# Redesigning a minibinder for a Priestia megaterium protein

The target was a fascin domain-containing protein from Priestia megaterium.

Target sequence: MDINPYYYQNYYQRANQVAIRTTNGVYVSAETSGQLVANRGRIGPWETFTLVSSPLGGTAFRSYHGLYICAESAGADALVANRNWIGPWETFSLIPLPEKGPNYYAIKAVNGNFVSAEAGGGTQLKANRGWVGPWETFELVPL

Starting binder: SSRRIRRLFREFKRALRAADFKRAREVGGELIKEFEKAGYSEEQVEDTKLFLNKLLLKYILEDIRRKAQ

Co-folded model of the target and the binder:
């Protein structure tokens, strides 16, 4: 199969679940409220996300609760997992970071900004960075 | 009803033209609920979702490009 390596990694994870790990080693969790927080030290159900191919050309993240991660206000507000369909704000571009290793990505929202776990975790996520630093680097850990 | 669906389509387009994308998304959700209530098949509902979302994406990208000028 002759596909783009970046899209190949995406396709590899299409039917698989992942945890989203920050550079500080904590996991993103989708609380029952829909709030996303990057503060868990282990992988339970709420830290499990299903990668879904977006009909708009990209990737959506479905939480354990069956709801999609949304970059509200095109990323100006905190990310929440509260949408039951995949629109532009639920569609992300996964940008591989091969220098960090396999399964490392920046996650780009429709507004062109990168998802950031401010301070490396412990708080909410926002798609508010125009660059990729440590806080915008995520490992999509296959489960 | 078809009257409510037509009104919601007009509201959706109006919100897009005003670059009120939060409102456009809300109206789009109401449109999908009305299609489900009207008994459209799951495939028809998904096709409508795709149509609305492609149109929404087009306007969002045009707005970003326009503001970058």
């Amino acid at each position: 199969m002759d596909i783009n390596p970046y899209y190949y990694q995406n396709y590899y994870q299409r039917a698989n679940q992942v945890a989203i790990r920050t550079t500080n080693g904590v996991y993103v969790s989708a609380e029952t409220s829909g709030q996303l927080v990057a503060n868990r030290g282990r992988i339970g159900p709420w830290e499990t996300f299903t990668l879904v191919s977006s009909p708009l050309g990209g990737t959506a993240f479905r939480s354990y609760h069956g709801l999609y991660i949304c970059a509200e206000s095109a990323g100006a507000d905190a990310l929440v997992a509260n949408r039951n369909w995949i629109g532009p704000w639920e569609t992300f571009s996964l940008i591989p970071l091969p220098e960090k290793g396999p399964n490392y990505y920046a996650i780009k929202a429709v507004n062109g900004n990168f998802v950031s776990a401010e301070a490396g975790g412990g708080t909410q996520l926002k798609a508010n960075r125009g660059w990729v630093g440590p806080w915008e680097t995520f490992e999509l850990v296959p489960l | 009803s078809s009257r409510r669906i037509r009104r919601l389509f007009r509201e959706f387009k109006r919100a897009l033209r005003a670059a009120d994308f939060k409102r456009a998304r809300e109206v789009g959700g109401e449109l999908i609920k009305e299609f489900e209530k009207a008994g459209y098949s799951e495939e028809q509902v998904e096709d409508t979702k795709l149509f609305l979302n492609k149109l929404l994406l087009k306007y969002i990208l045009e707005d970003i490009r326009r503001k970058a000028q």

Every structure and change in binding described here was computed, not measured.

## 1. Position 45

It was isoleucine in place of the binder's Val45 that came first, and the result was predicted to bind about as tightly as its parent, the starting design. Neither helix 3 side chain kept steady contact with the target. The swap was dropped.

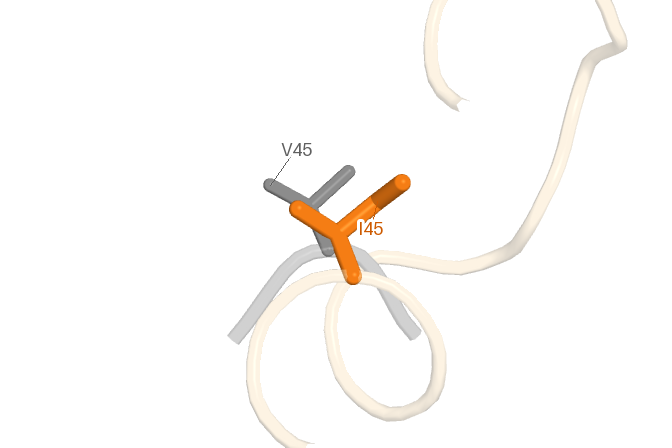
Isoleucine (orange) in place of Val45 (gray), with no target residue (blue in the close-ups) near enough to draw. Each close-up shows one of several predicted models, with close polar atoms joined by dashes; the description keeps to bonds found in a majority of the models.

## 2. Position 21

Versus the parent, the design with serine in place of Phe21 was predicted to be the weaker binder. This helix 2 phenylalanine had rested against target Trp89, a surface that small, polar serine probably could not cover. No reliable pose emerged, and the parent stayed.

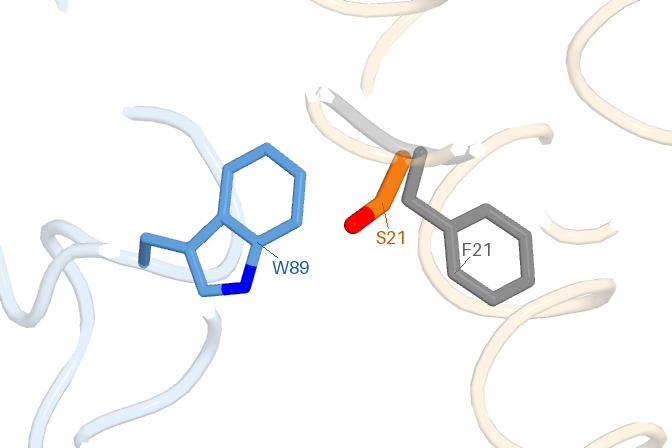
Serine in place of Phe21 near target Trp89, overlaid on the parent's pose.

## 3. Positions 25, 49 and 56

The design with glycine in place of Arg25, alanine in place of Lys49 and phenylalanine in place of binder Leu56 lost predicted affinity and was discarded. Arg25 had formed salt bridges with target Glu72 and Glu90, which glycine cannot do. Lys49 had touched target Trp85, and the leucine target Pro88 and Trp89. The new pose was uncertain, and no swap could be singled out.

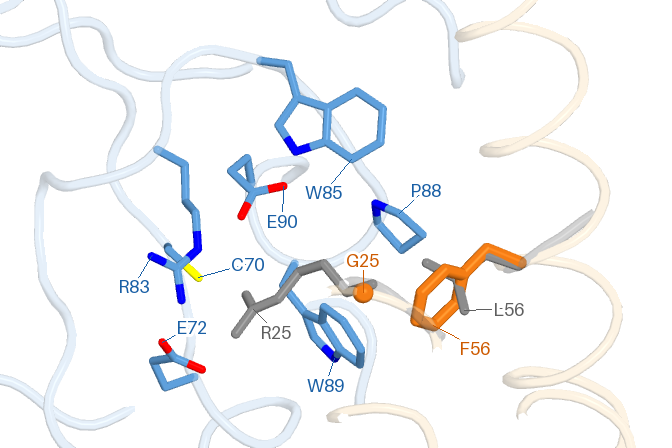
The Arg25 and binder Leu56 swaps near target Glu72, Pro88, Trp89 and Glu90, overlaid on the parent's pose.

## 4. Position 49

Leucine in place of Lys49 was evaluated next, and the result was a tighter predicted binder that became the parent. Both side chains lay against target Trp85, but leucine probably suited the ring better by offering a greasy surface without a charge. The pose also shifted: binder Arg25 reached Trp85 and lost its Glu72 salt bridge, while binder Ile32 left Trp85.

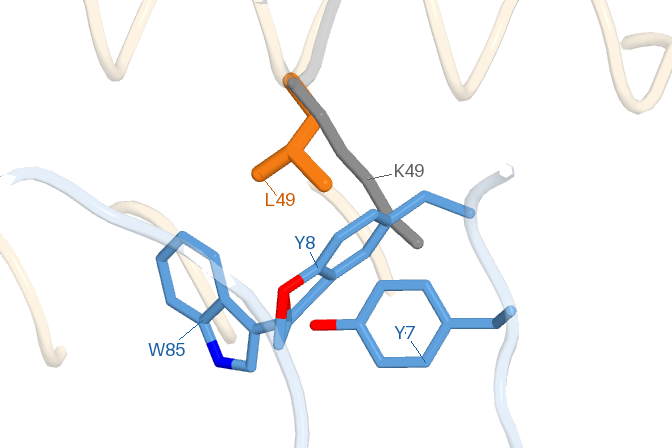
Leucine in place of Lys49 near target Tyr7, Tyr8 and Trp85, with the old binder overlaid on the new pose.

## 5. Positions 1, 25 and 53

Against the parent, the design with methionine in place of Ser1, lysine in place of Arg25 and serine in place of Asn53 was predicted to be far weaker. It had no dependable pose and was dropped. Ser1 had made no lasting contact, but Arg25 and Asn53 had hydrogen-bonded to the target backbone at Trp85 and Ile86, respectively. Lysine lacks arginine's flat, bond-donating head, and serine may have been too short.

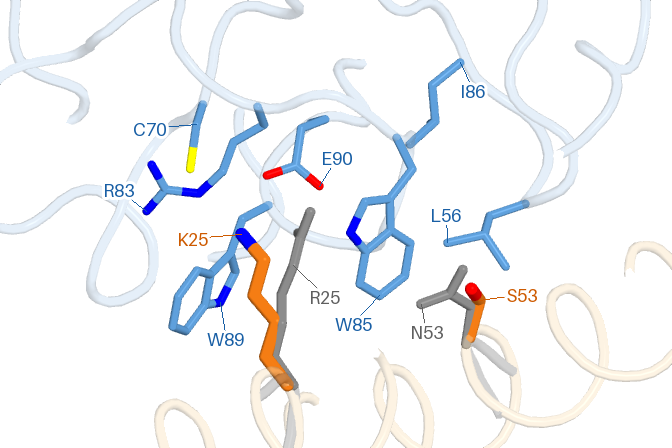
The Arg25 and Asn53 swaps near target Trp85, Ile86 and Glu90, overlaid on the parent's pose.

## 6. Positions 49, 62 and 64

The design with glutamine in place of Leu49, alanine in place of Glu62 and glutamine in place of Ile64 lost much predicted affinity and was discarded. Leu49 had touched target Trp85 and Ile64 target Asn111, whereas Glu62 had no steady partner. Making those contacts polar may have been costly, though the pose was too uncertain to tell.

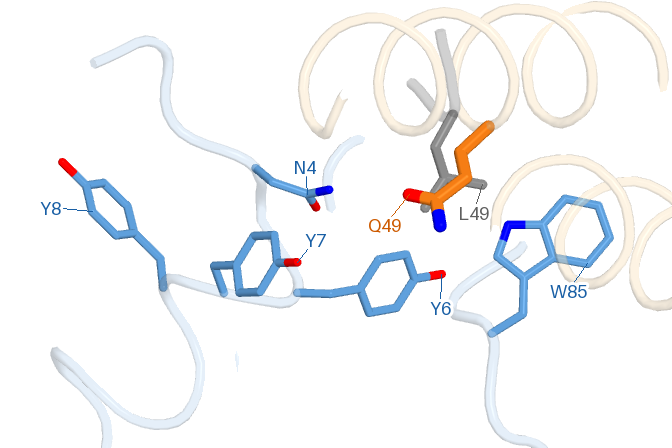
Glutamine in place of Leu49 near target Tyr7, Tyr8 and Trp85.

## 7. Positions 26, 36 and 42

Lysine in place of Glu26, serine in place of Glu36 and asparagine in place of Glu42 together gave a tighter predicted binder, the new parent. Glu36 had grazed target Tyr7, and none of the replacements made steady contact. Binder Lys22, however, gained a salt bridge with target Asp77. Shedding negative charge may have helped the binder approach the target's acidic residues.

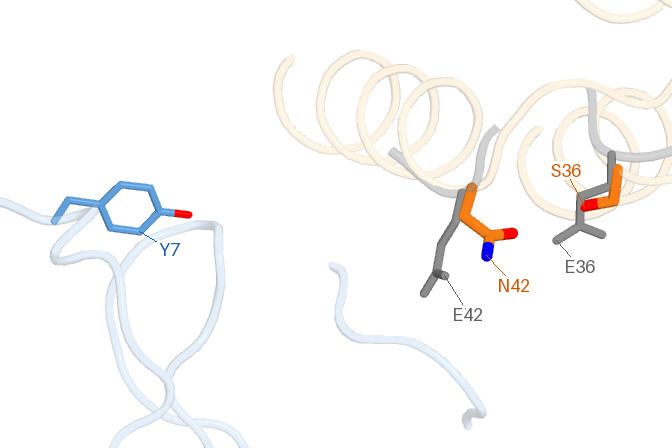
The Glu42 and Glu36 swaps near target Tyr7.

## 8. Positions 25, 54 and 64

Versus the parent, the design with alanine in place of Arg25, leucine in place of Lys54 and leucine in place of Ile64 was predicted to be much weaker and was dropped. No trustworthy pose emerged. Lys54 had only brushed target Leu56, and the Ile64 swap was conservative, so the likeliest cost was losing arginine's contacts with target Trp85, Trp89 and Glu90.

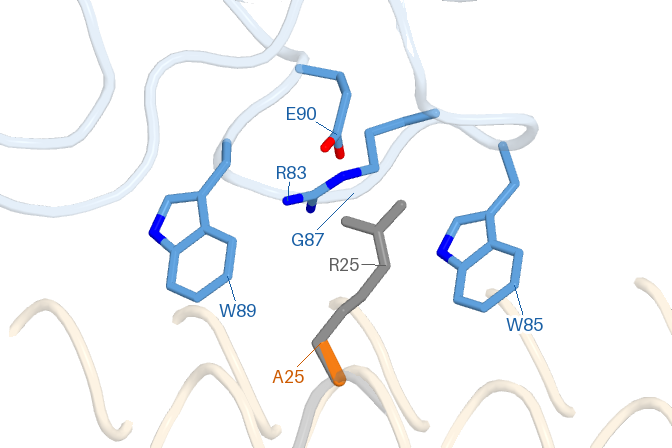
Alanine in place of Arg25 near target Trp85, Trp89 and Glu90, overlaid on the parent's pose.

## 9. Positions 28 and 57

The design with glutamine in place of both Gly28 and Leu57 gained predicted affinity and became the parent. Gln57 kept leucine's contact with target Pro88, Gln28 newly brushed target Trp85, and binder Ile32 returned to that ring. Glutamine favors helices more than glycine does and may have steadied helix 2, but neither swap was tested alone.

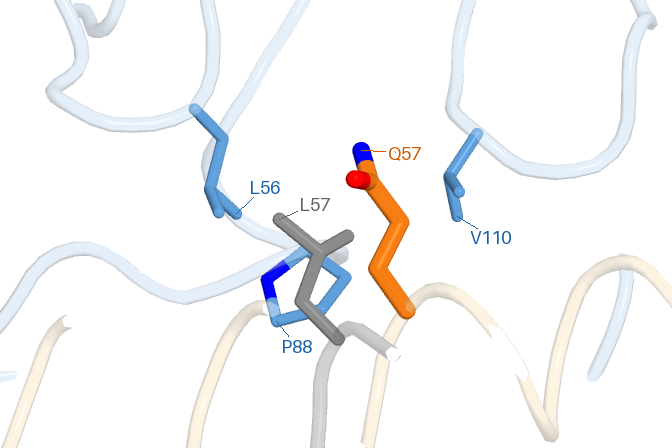
Glutamine in place of Leu57 near target Leu56, Pro88 and Val110.

## 10. Position 36

It was glutamate in place of Ser36 that came next, and the result was a looser predicted binder, so the parent stayed. Neither residue held a target contact. Elsewhere, binder Lys22 lost a salt bridge with target Glu72, and binder Arg25 lost its backbone hydrogen bond to target Trp85 while gaining contact with Glu72 and Arg83. Any effect was apparently indirect.

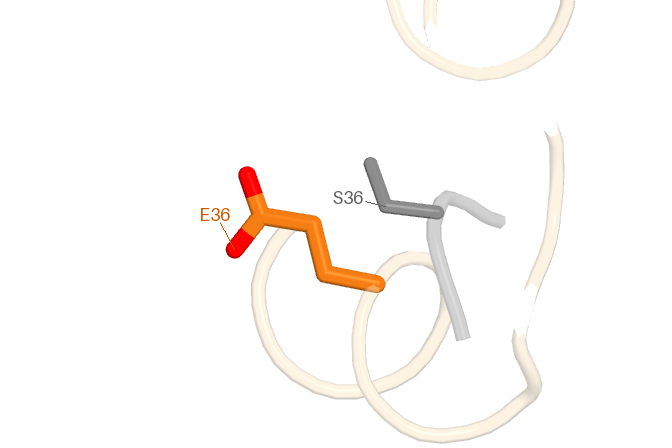
Glutamate in place of Ser36, with no target residue near enough to draw.

## 11. Positions 46, 49 and 57

Against the parent, the design with aspartate in place of Glu46, asparagine in place of Leu49 and leucine in place of Gln57 was predicted to be weaker and was discarded. The shorter Asp46 lost glutamate's hold on target Tyr7. Polar Asn49 only grazed target Trp85, which binder Ile32 also left. Leu57 still met target Pro88, so the thinner aromatic contacts seemed the likelier cause.

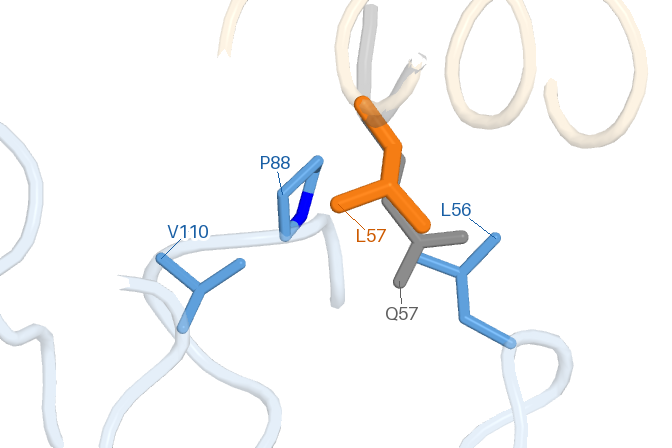
Leucine in place of Gln57 near target Leu56, Pro88 and Val110.

## 12. Positions 25, 29 and 46

The design with methionine in place of Arg25, leucine in place of Gly29 and arginine in place of Glu46 suffered a large predicted loss of affinity. It lacked a credible pose and was dropped. Methionine could not reproduce arginine's salt bridge with target Glu90, leucine may have crowded target Trp85 where glycine had just fitted, and Arg46 reversed the charge beside target Tyr7.

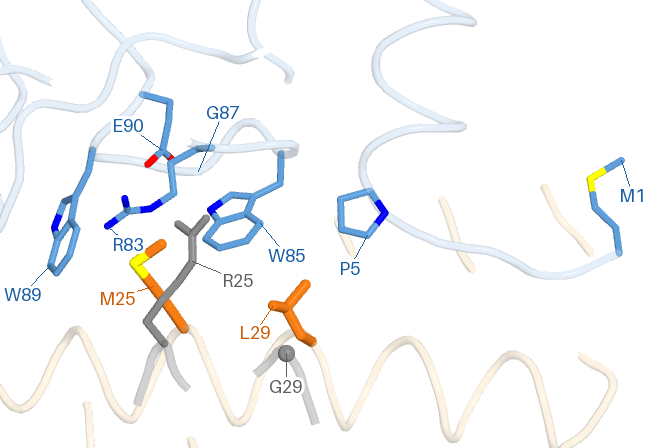
The Arg25 and Gly29 swaps near target Trp85, Trp89 and Glu90.

## 13. Positions 36, 45 and 57

Glutamate in place of Ser36, isoleucine in place of Val45 and leucine in place of Gln57 together gave a tighter predicted binder, which became the parent. Glu36 now hydrogen-bonded to target Tyr7, and Ile45 pressed against the ring that valine had only skimmed. Binder Ile32 and Asn42 joined them, binder Lys33 reached target Ile3, and Leu57 retained the contact with target Pro88. None of these swaps had helped in earlier designs, suggesting that they depended on their neighbors.

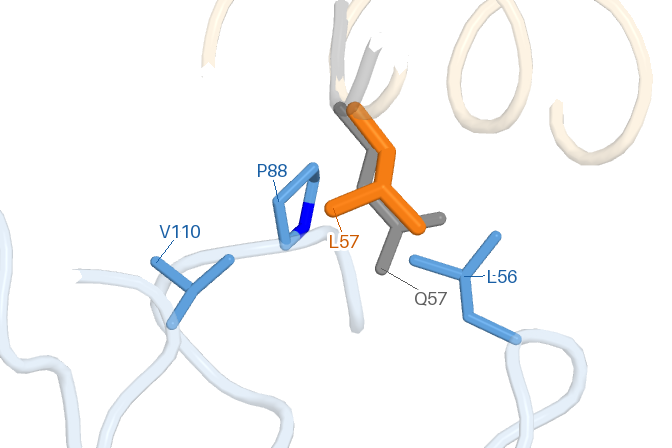
Leucine in place of Gln57 beside target Leu56, Pro88 and Val110.

## 14. Positions 21 and 57

Versus the parent, the design with leucine in place of Phe21 and methionine in place of Leu57 was predicted to be far weaker and was discarded. Leu21 still touched target Trp89, and Met57 reached beyond target Pro88 to Leu56 and Val110. These contacts did not explain the loss, although leucine may have covered tryptophan less well than an aromatic ring.

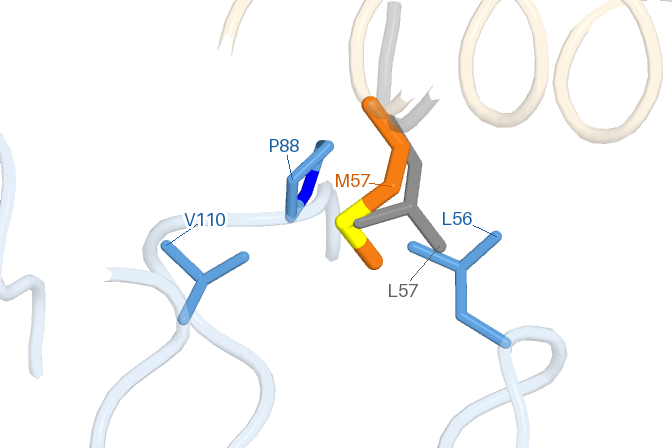
Methionine in place of Leu57 near target Leu56, Pro88 and Val110.

## 15. Positions 17, 27 and 44

The design with lysine in place of Arg17, isoleucine in place of Val27 and glutamate in place of Gln44 roughly kept its predicted affinity. These positions, one on each helix, had no steady target contact before or after. The parent stayed.

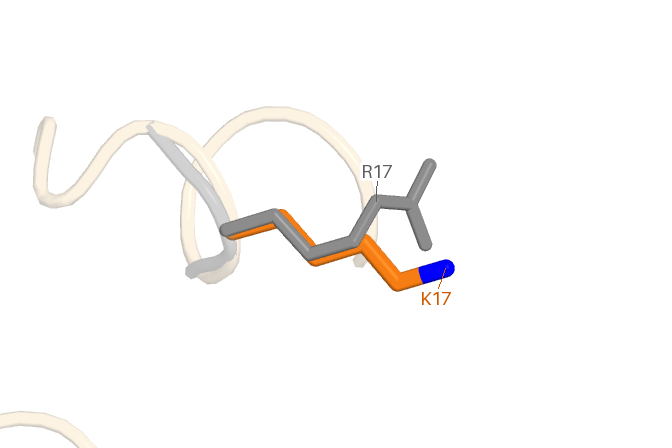
Lysine in place of Arg17, with no target residue near enough to draw.

## 16. Positions 29, 60 and 64

Isoleucine in place of Gly29, leucine in place of Ile60 and arginine in place of Ile64 were evaluated together, giving a looser predicted binder that was dropped. Ile29 pressed more fully against target Ile3 and Trp85, Leu60 still met target Pro88 and Trp89, and Arg64 added a hydrogen bond to the backbone of target Val110. Yet binder Arg25 lost its hold on Trp85, perhaps displaced by the bulk one helical turn away.

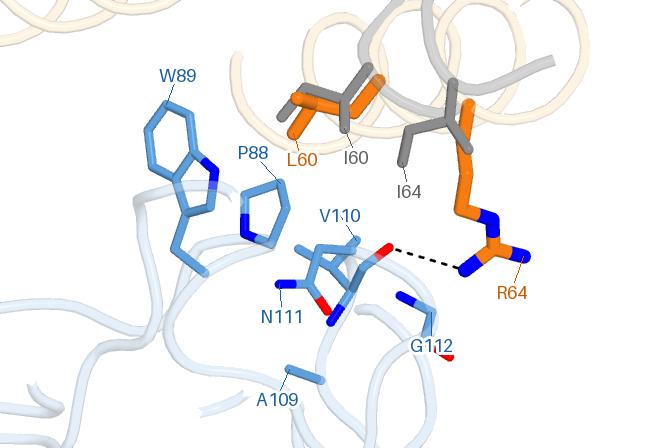
The Ile64 and Ile60 swaps near target Pro88, Trp89, Val110 and Asn111.

## 17. Positions 25, 46 and 56

Against the parent, the design with glutamate in place of Arg25, glutamine in place of Glu46 and methionine in place of binder Leu56 was predicted to be much weaker and was discarded. Glu25 formed a salt bridge with target Arg83, whose charge had opposed arginine's, but faced likely repulsion from target Glu90 and lost the backbone hydrogen bond. Gln46 let go of target Tyr7 and Tyr8, while Met56 preserved the contact with target Pro88.

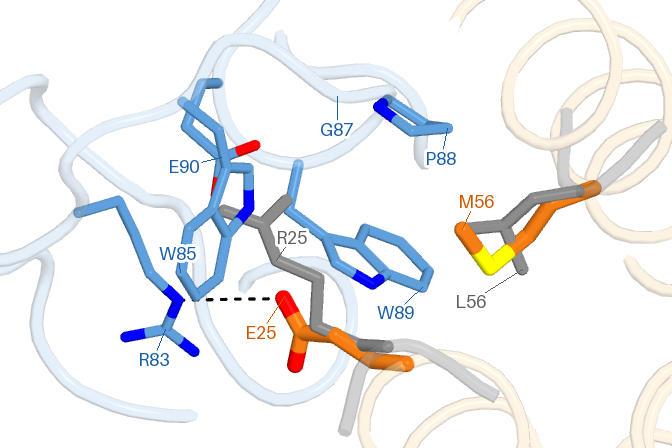
The Arg25 and binder Leu56 swaps near target Arg83, Trp85, Pro88 and Glu90.

## 18. Positions 21, 25 and 53

The design with tryptophan in place of Phe21, histidine in place of Arg25 and aspartate in place of Asn53 lost much predicted affinity and was dropped. Its pose was unresolved, but tryptophan may have crowded target Trp89. Histidine lacks arginine's reach and dependable charge for target Glu90, and aspartate's side chain cannot donate a hydrogen bond to the backbone of target Ile86.

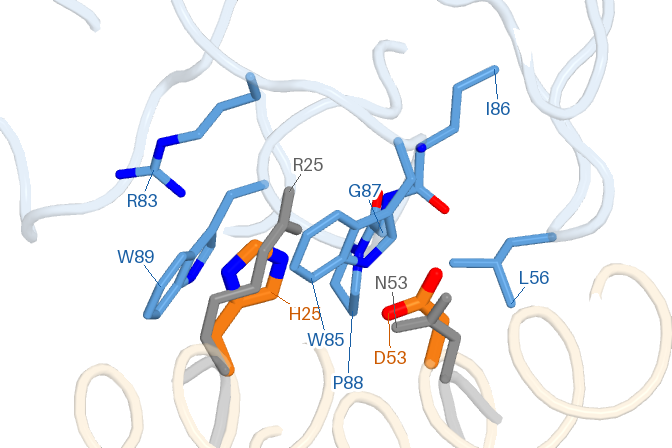
The Arg25 and Asn53 swaps near target Trp85, Ile86 and Trp89, overlaid on the parent's pose.

## What the target wants

Design 13 was the best overall, with a confidently modelled interface and far better predicted binding than the start. Its net changes were Lys26, Gln28, Asn42, Ile45 and Leu49.

Final binder: SSRRIRRLFREFKRALRAADFKRARKVQGELIKEFEKAGYSNEQIEDTLLFLNKLLLKYILEDIRRKAQ

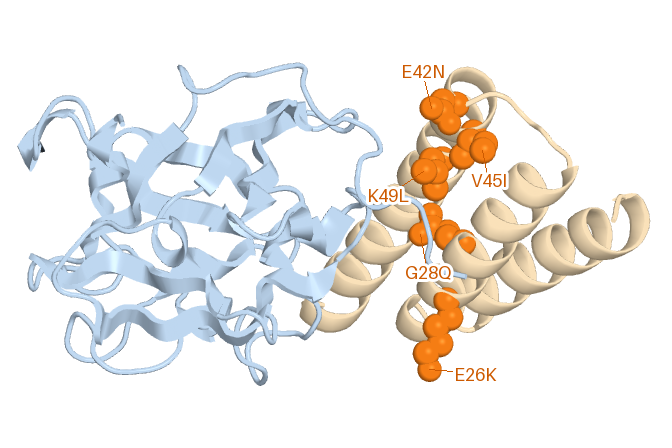
The final complex, with the target pale blue, the binder pale orange and side chains that differ from the start as orange spheres.

The predictions favored nonpolar cover for the target's exposed rings: binder Phe21 on Trp89, Leu49 and Ile32 on Trp85, Ile45 on Tyr7, and binder Leu56, Leu57 and Ile60 around Pro88. Position 57 also accepted glutamine.

They also favored well-placed polar groups. Binder Arg25 bridged to target Glu90 and bonded to the Trp85 backbone, and binder Asn53 bonded to the Ile86 backbone. Every design replacing either fared worse, though always alongside other swaps. Binder Glu46 lay against target Tyr7 and Tyr8, while Glu36 appeared useful only when it could reach Tyr7.

The predictions argued against replacing Phe21, putting small or polar residues at binder position 49, and adding bulk at position 29. Extra contacts elsewhere did not appear to compensate for loosening Arg25's hold on the target.